# Interface mutations in a minibinder against a tautomerase enzyme

Target, a tautomerase enzyme: MSIIRLTVPSGSLGEKGRETVQRDLAEVLLRSEGAPDTPFFRAQLWSYLVELPAGAQTTAEDDAPRFLIDVTVPRGALSEEGKAGLVRDATATVLSAAGLTEADASRVWVLVHEQPDGTWGAGGSVIRYADLVANRPRAARRGLSRPRHRLGHTSSAVVSCPGRDQRAL

Starting binder: SDEAEKLIDIVVSDIREEYGEDLSDDLLERLRDYLRELVKESDNAEVALIAFMQAFLIKHKEFAAKGLTAADALEWFFENN

Predicted structure:
Amino acid sequence: MSIIRLTVPSGSLGEKGRETVQRDLAEVLLRSEGAPDTPFFRAQLWSYLVELPAGAQTTAEDDAPRFLIDVTVPRGALSEEGKAGLVRDATATVLSAAGLTEADASRVWVLVHEQPDGTWGAGGSVIRYADLVANRPRAARRGLSRPRHRLGHTSSAVVSCPGRDQRAL
Amino acid sequence: SDEAEKLIDIVVSDIREEYGEDLSDDLLERLRDYLRELVKESDNAEVALIAFMQAFLIKHKEFAAKGLTAADALEWFFENN
């Protein structure tokens, strides 16, 4: 699950680039996450294109076009190599969509926002996955009394590892 | 439920398609059983499966950095529950 938002000055993308940039950025992000490129995973990657009216984007020096890419992922979704690849490939994607070259690469900034576990809500529930990725002590697994009568509507879809696993393989 | 089983089938199919060379049919059947248990204990099947997939991607990435496989990561989930 991830979000990529591209913020650009209106008219800064070519017509073809505007038609394809969101798809191309989504492919970059899926690859950088190591996620399967399938309908289910693609549905968990949200893309926003924000086109700003004239004068709504400037620098402190001028109004030359600048392109901002905000990527939001759960903490741990991207390795350091994944972040480096994402920054490189997302930059190249936006340059191509804008009809620009590597000479203009400094006009593209990519920010990676890593959400701590418990800060991502979906469908009215907070997603919690840290317990699944941590090495759980036997006492923590054994001591988990699932409060079935807790108002689950107020908690995340808490994903506890099932307390049992069969070694049939 | 029938909706939960459809979502489980999608998730298992996606994992098989992405990592299938390292995944036996027996391992995938154990994954189905694991996901059924997960969904049964959740208020929302879709959100539970999204959370699992996120956790799996994180653990697989950790394991890949150590030269381990997606199958090793799945077995880790089965072993730790």

All structures and binding effects here are model predictions, and experiments might show otherwise.

## Helix 3 and the target surface around L132

Step 1 mutates the binder from R to Y at position 30 and A to E at position 55. R30, in helix 2, has no steady target contact, while A55, in helix 3, rests on target L132. The variant ties in silico with the starting design, which remains the baseline. Y30 reaches target S145, R146 and P147, and E55 hydrogen-bonds to the backbone of target D131 and L132, yet these contacts bring no net predicted gain.

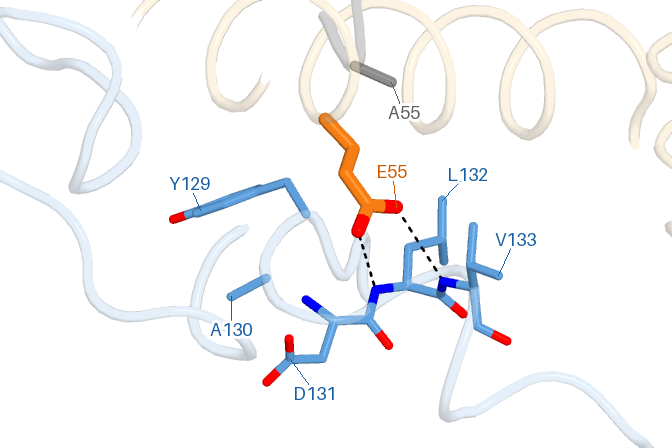
A to E at position 55 near target Y129, D131 and L132, with the old side chain gray, the new one orange and target residues blue. The close-ups each come from a single predicted structure, whose polar contacts are dashed; the text follows the consensus of the predictions, so the two can differ.

Step 2 changes L to D at position 38, L to F at position 57 and K to E at position 59. Binder L38 has no regular partner, L57 lies against target A35 and F41, and K59 hydrogen-bonds to the backbone of target V133. Predicted binding is about unchanged, and the baseline stays. F57 spreads across target E33 to P36, F41 and A77, while E59 touches V133 without the hydrogen bond, so gains and losses may cancel.

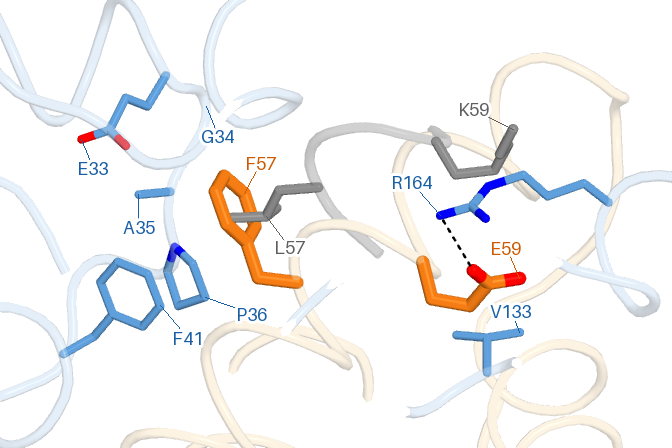
L to F at position 57 and K to E at position 59, with target A35, F41 and V133.

Step 3 combines L to I at position 27, A to Y at position 51 and I to Q at position 58. Binder L27 lacks a lasting contact, A51 grazes target I127, Y129, L132 and V159, and I58 sits on target G76 and Y129. The variant underperforms by a wide margin in silico and is dropped. It cannot be placed reliably on the target. Tyrosine may be too bulky here, or glutamine may poorly replace a nonpolar contact.

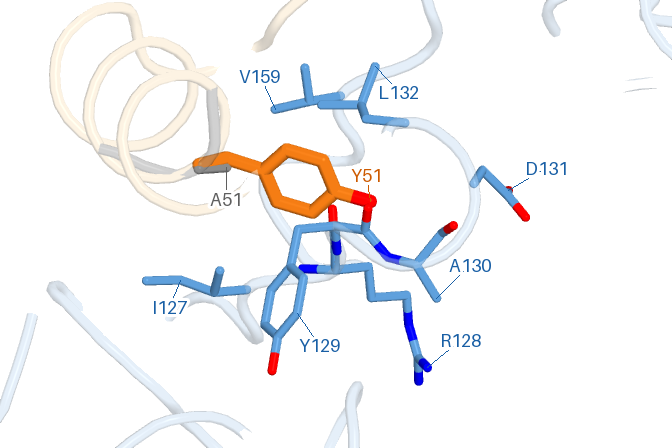
A to Y at position 51, overlaid on the earlier pose, with target I127, Y129 and L132.

Step 4 changes R to H at position 30, which lacks a steady contact, and K to F at position 59, where lysine bonds to target V133. The result is level with the baseline in silico and is not kept. H30 finds no partner, and F59 rests on V133 without a hydrogen bond, suggesting that this bond is dispensable.

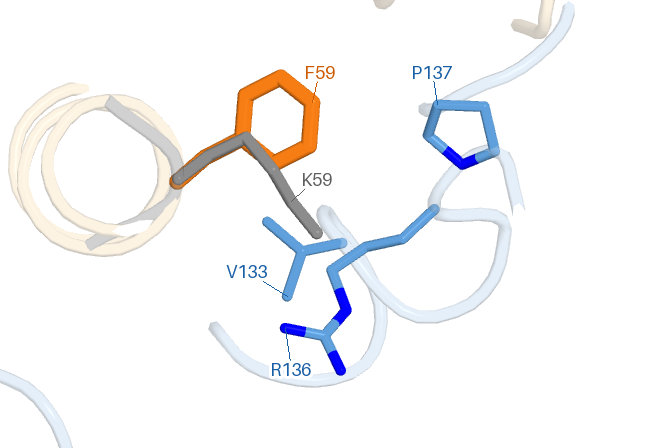
K to F at position 59 near target V133 and R136, with the old binder overlaid on the new pose.

## Helix 1 and the target loop around P36

Step 5 introduces E to K at position 18, in helix 1, and M to S at position 53, in helix 3. E18 contacts target P36, and M53 contacts target F41. This is a far better predicted binder and becomes the baseline. K18 covers target A35 as well as P36, and S53 still meets F41. In the shifted pose, binder Y34 hydrogen-bonds to the backbone of target L132, and binder A51 settles on target I127. Lysine may suit a loop flanked by the target's acidic E33 and D37, and serine may permit a closer fit, but their effects cannot be separated.

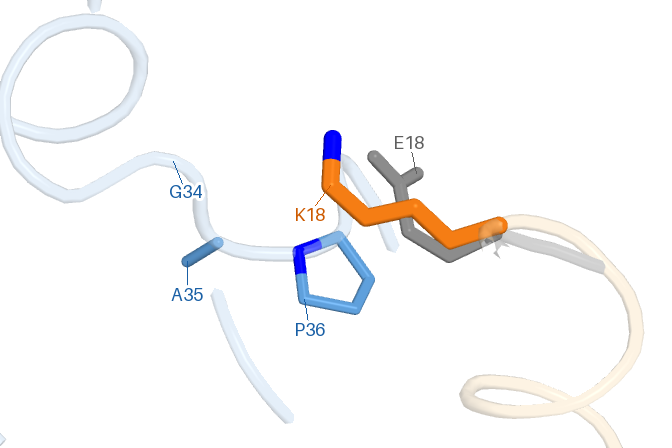
E to K at position 18 beside target G34, A35 and P36, with the old binder overlaid on the new pose.

Step 6 changes I to E at position 10, K to E at position 66 and W to D at position 76. I10 lies on target F40, K66 has no steady partner, and W76, in helix 4, lies on target V133. The variant underperforms in silico and is discarded. E10 only brushes F40, D76 skims target N135 to P137, and the hydrogen bond from binder Y34 disappears. Replacing hydrophobic contacts with carboxylates is the likely cost.

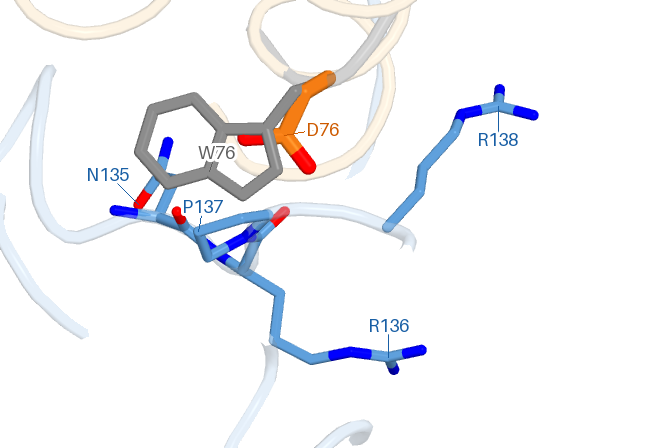
W to D at position 76 near target N135 to R138, with the old binder overlaid on the new pose.

Step 7 mutates I to L at position 15 and Y to F at position 19. I15 makes no lasting contact, and Y19 grazes target G34. The pair outperforms the baseline in silico and is carried forward. L15 lightly touches target P36 and F41, while F19 still grazes G34. Such faint contacts do not clearly explain the gain.

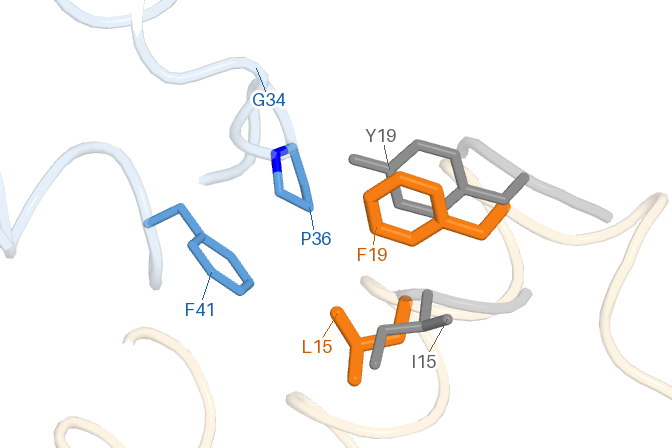
I to L at position 15 and Y to F at position 19, with target G34, P36 and F41.

Step 8 changes D to N at position 14 and F to T at position 19. D14 nestles against target P36, T38 and F41 and hydrogen-bonds to T38, while F19 brushes target G34. A far poorer predicted binder results, and the baseline stands. N14 keeps the same contacts, T19 has no steady one, and binder K61 slips off target L78 and S79. The lost charge, the lost aromatic ring or both may be responsible.

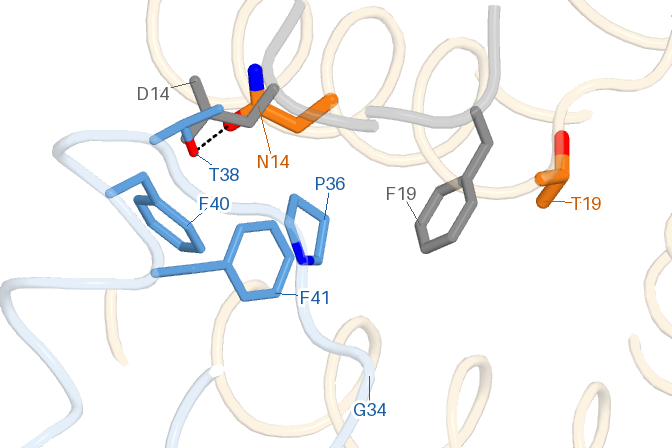
D to N at position 14 and F to T at position 19, with target G34, P36, T38 and F41.

Step 9 pairs K to R at position 6, which has no regular partner, with D to S at position 14, which bonds to target T38. The variant underperforms in silico and is set aside. R6 remains free of the target, and S14 preserves both packing and hydrogen bond. Aspartate's charge or shape may therefore matter beyond the bond itself.

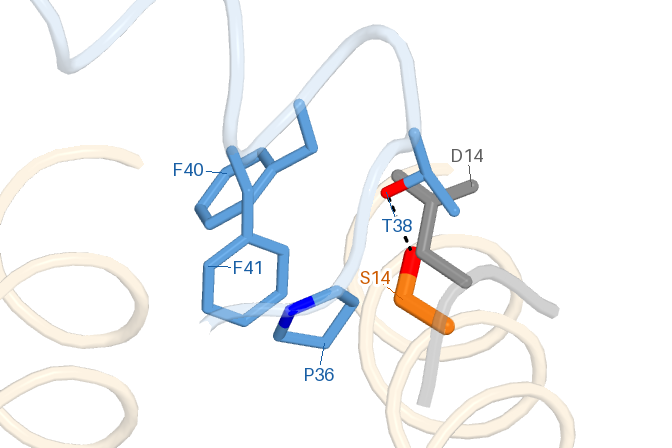
D to S at position 14, with target P36, T38, F40 and F41.

## The interface rim

Step 10 changes E to Q at position 17, S to A at position 42 and K to E at position 66. E17 skims target T38, whereas binder S42, in a loop, and K66 have no steady contacts. The design is a better predicted binder and becomes the baseline. Q17 lightly touches target D37 and T38, and A42 and E66 gain no partners. The contacts explain little, although removing a negative charge near D37 could ease repulsion.

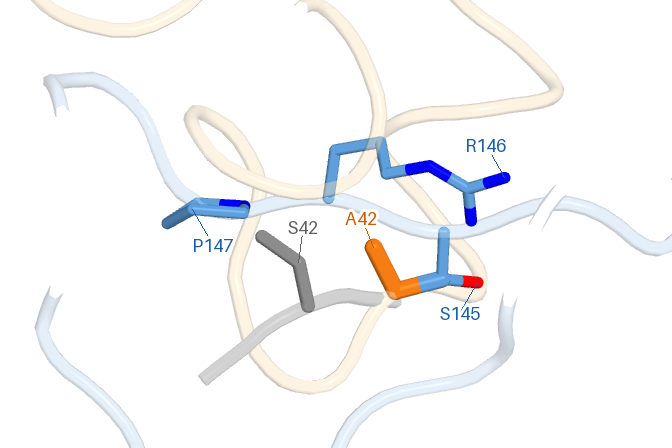
S to A at position 42, with target S145, R146 and P147.

Step 11 mutates R to K at position 16 and A to S at position 42, neither in steady contact with the target. Predicted binding holds about even, so the baseline is retained. Neither new residue engages the target, and the tolerated return to serine suggests that A42 contributes little to the preceding gain.

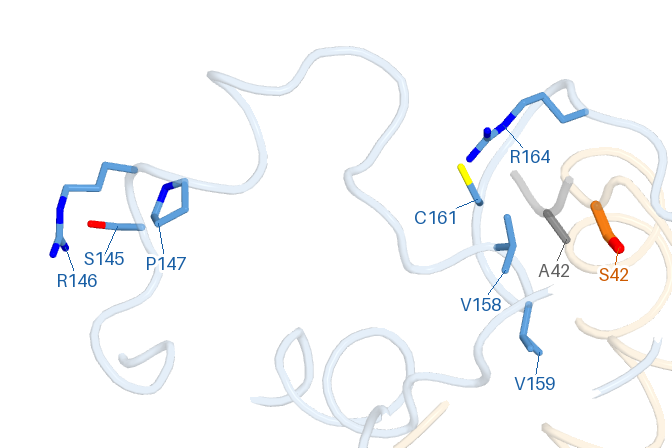
A to S at position 42, with target S145 to P147, V158 and V159.

Step 12 changes K to R at position 59 and F to I at position 63, both in helix 3 and without lasting contacts in this baseline. The variant performs comparably in silico and is not adopted. R59 and I63 also lack partners, which probably explains the tolerance.

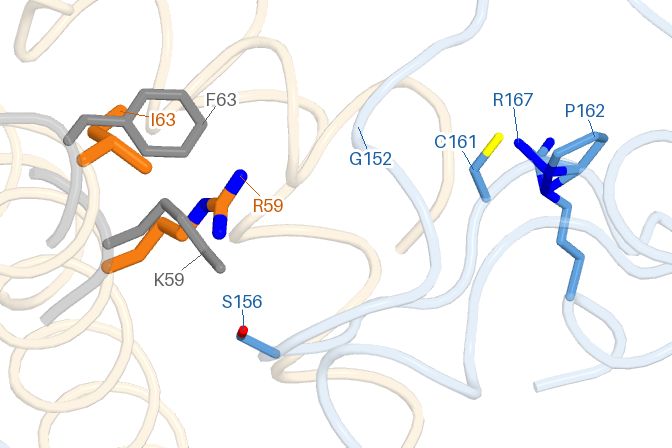
K to R at position 59 and F to I at position 63, with target S156, C161 and P162.

## Around target F41 and the binder loop before helix 3

Step 13 combines D to Y at position 43, L to I at position 57 and E to D at position 66. Of the old residues, only L57 holds the target, at A35 and F41. This is a poorer predicted binder and is dropped. Y43 grazes target S125, D66 has no partner, and I57 merely brushes target E33, G34, P36 and F41. Branching nearer the backbone may keep isoleucine from filling the space that leucine occupies.

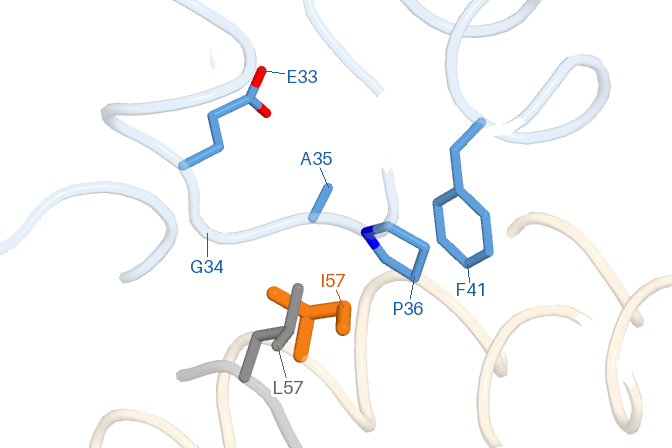
L to I at position 57, with target E33 to P36 and F41.

Step 14 changes D to F at position 14 and L to G at position 57. Both old residues touch target F41, and D14 also bonds to target T38. The variant underperforms heavily in silico and is discarded. In a different pose, F14 lies on target P36 and F41 without the hydrogen bond, and G57 makes no steady contact. Either loss could matter, and glycine may also loosen helix 3.

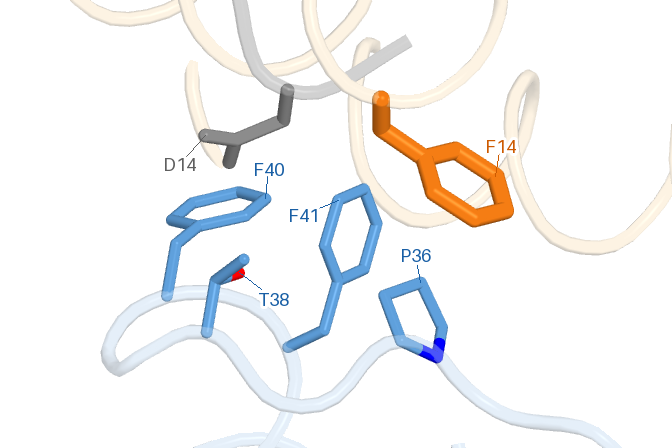
D to F at position 14, with target P36, T38, F40 and F41.

Step 15 introduces V to L at position 39, F to E at position 52 and S to T at position 53. Binder V39 and F52 lack steady target contacts, while S53 meets target F41. The baseline stays, as the variant is a poorer predicted binder. T53 still touches F41, and L39 and E52 find no partners, but the binder sits differently. The contacts give no clear cause, though charge at position 52 might disturb the binder's own packing.

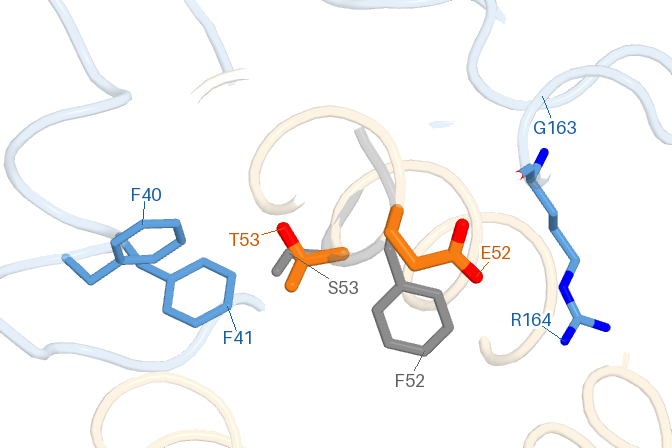
S to T at position 53 and F to E at position 52, with target F40, F41 and R164 and the old binder overlaid on the new pose.

Step 16 changes L to K at position 7, D to V at position 14 and F to Y at position 19. L7 has no regular partner, D14 bonds to target T38, and F19 skims target G34. In silico the variant greatly underperforms, and it is not kept. K7 makes no steady contact and Y19 still skims G34, while V14 keeps the packing but loses the hydrogen bond. Losing aspartate is again a plausible cause, though reversing part of step 7 may contribute.

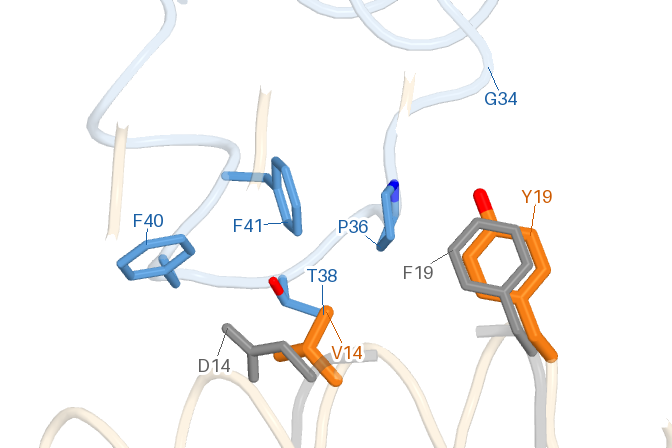
D to V at position 14 and F to Y at position 19, with target G34, P36, T38 and F41.

Step 17 mutates L to I at position 15 and D to Q at position 43. L15 now rests on target F41, and D43 has no lasting contact. Predicted binding is much the same, leaving the baseline in place. I15 loses its hold on F41 while Q43 hydrogen-bonds to target S125, so the changes may offset each other or both be minor.

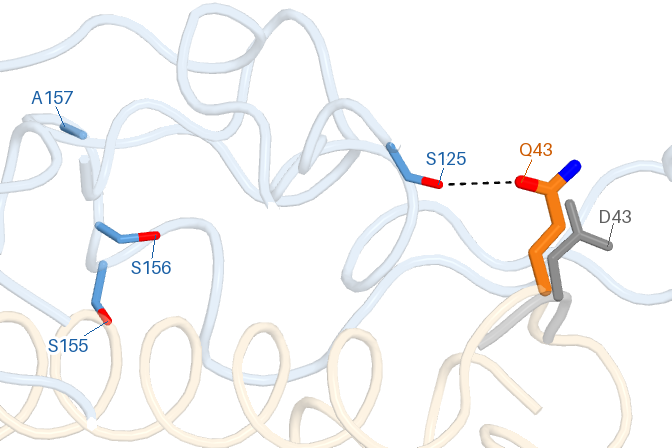
D to Q at position 43, with target S125 and S155 to A157.

## The complete interface

The best design comes from step 10 and carries the mutations of steps 5, 7 and 10. It is a far better predicted binder than the start, with a confidently modelled interface.

Final binder: SDEAEKLIDIVVSDLRQKFGEDLSDDLLERLRDYLRELVKEADNAEVALIAFSQAFLIKHKEFAAEGLTAADALEWFFENN

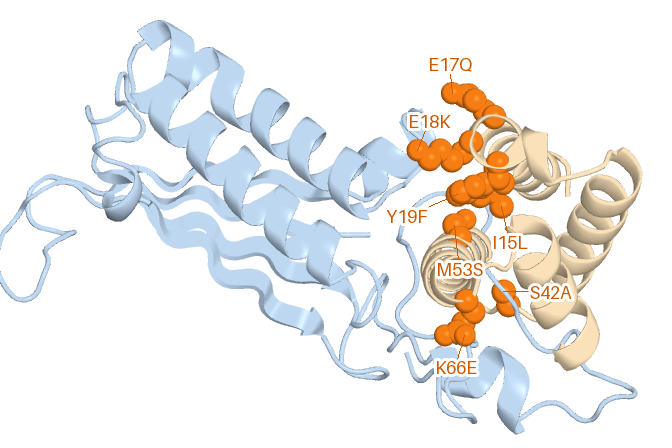
The final complex, with the target pale blue, the binder pale orange and side chains that differ from the start as orange spheres.

The predictions favor a binder whose helices 1 and 3 surround target F40 and F41. Nonpolar I10, V11 and I50 cover F40, while L15, L57 and the small S53 meet F41. Along the target's A35 to T38 loop, the favored design has a hydrogen-bonding aspartate at position 14, lysine at 18, and neutral Q17 and aromatic F19 at the edge. Binder Q54 and K61 supply polar groups to the backbone of target M1 and E33, respectively. Nonpolar A51, A55, I58, L38 and W76 cover the patch formed by target I127, Y129, L132 and V133.

The predictions disfavor variants that replace D14, put isoleucine or glycine at 57, place acids at 10 and 76 or at 52, or combine a bulky residue at 51 with a polar one at 58. Positions 30 and 59 appear tolerant. Because every step changes several residues together, these preferences for individual positions remain inferences.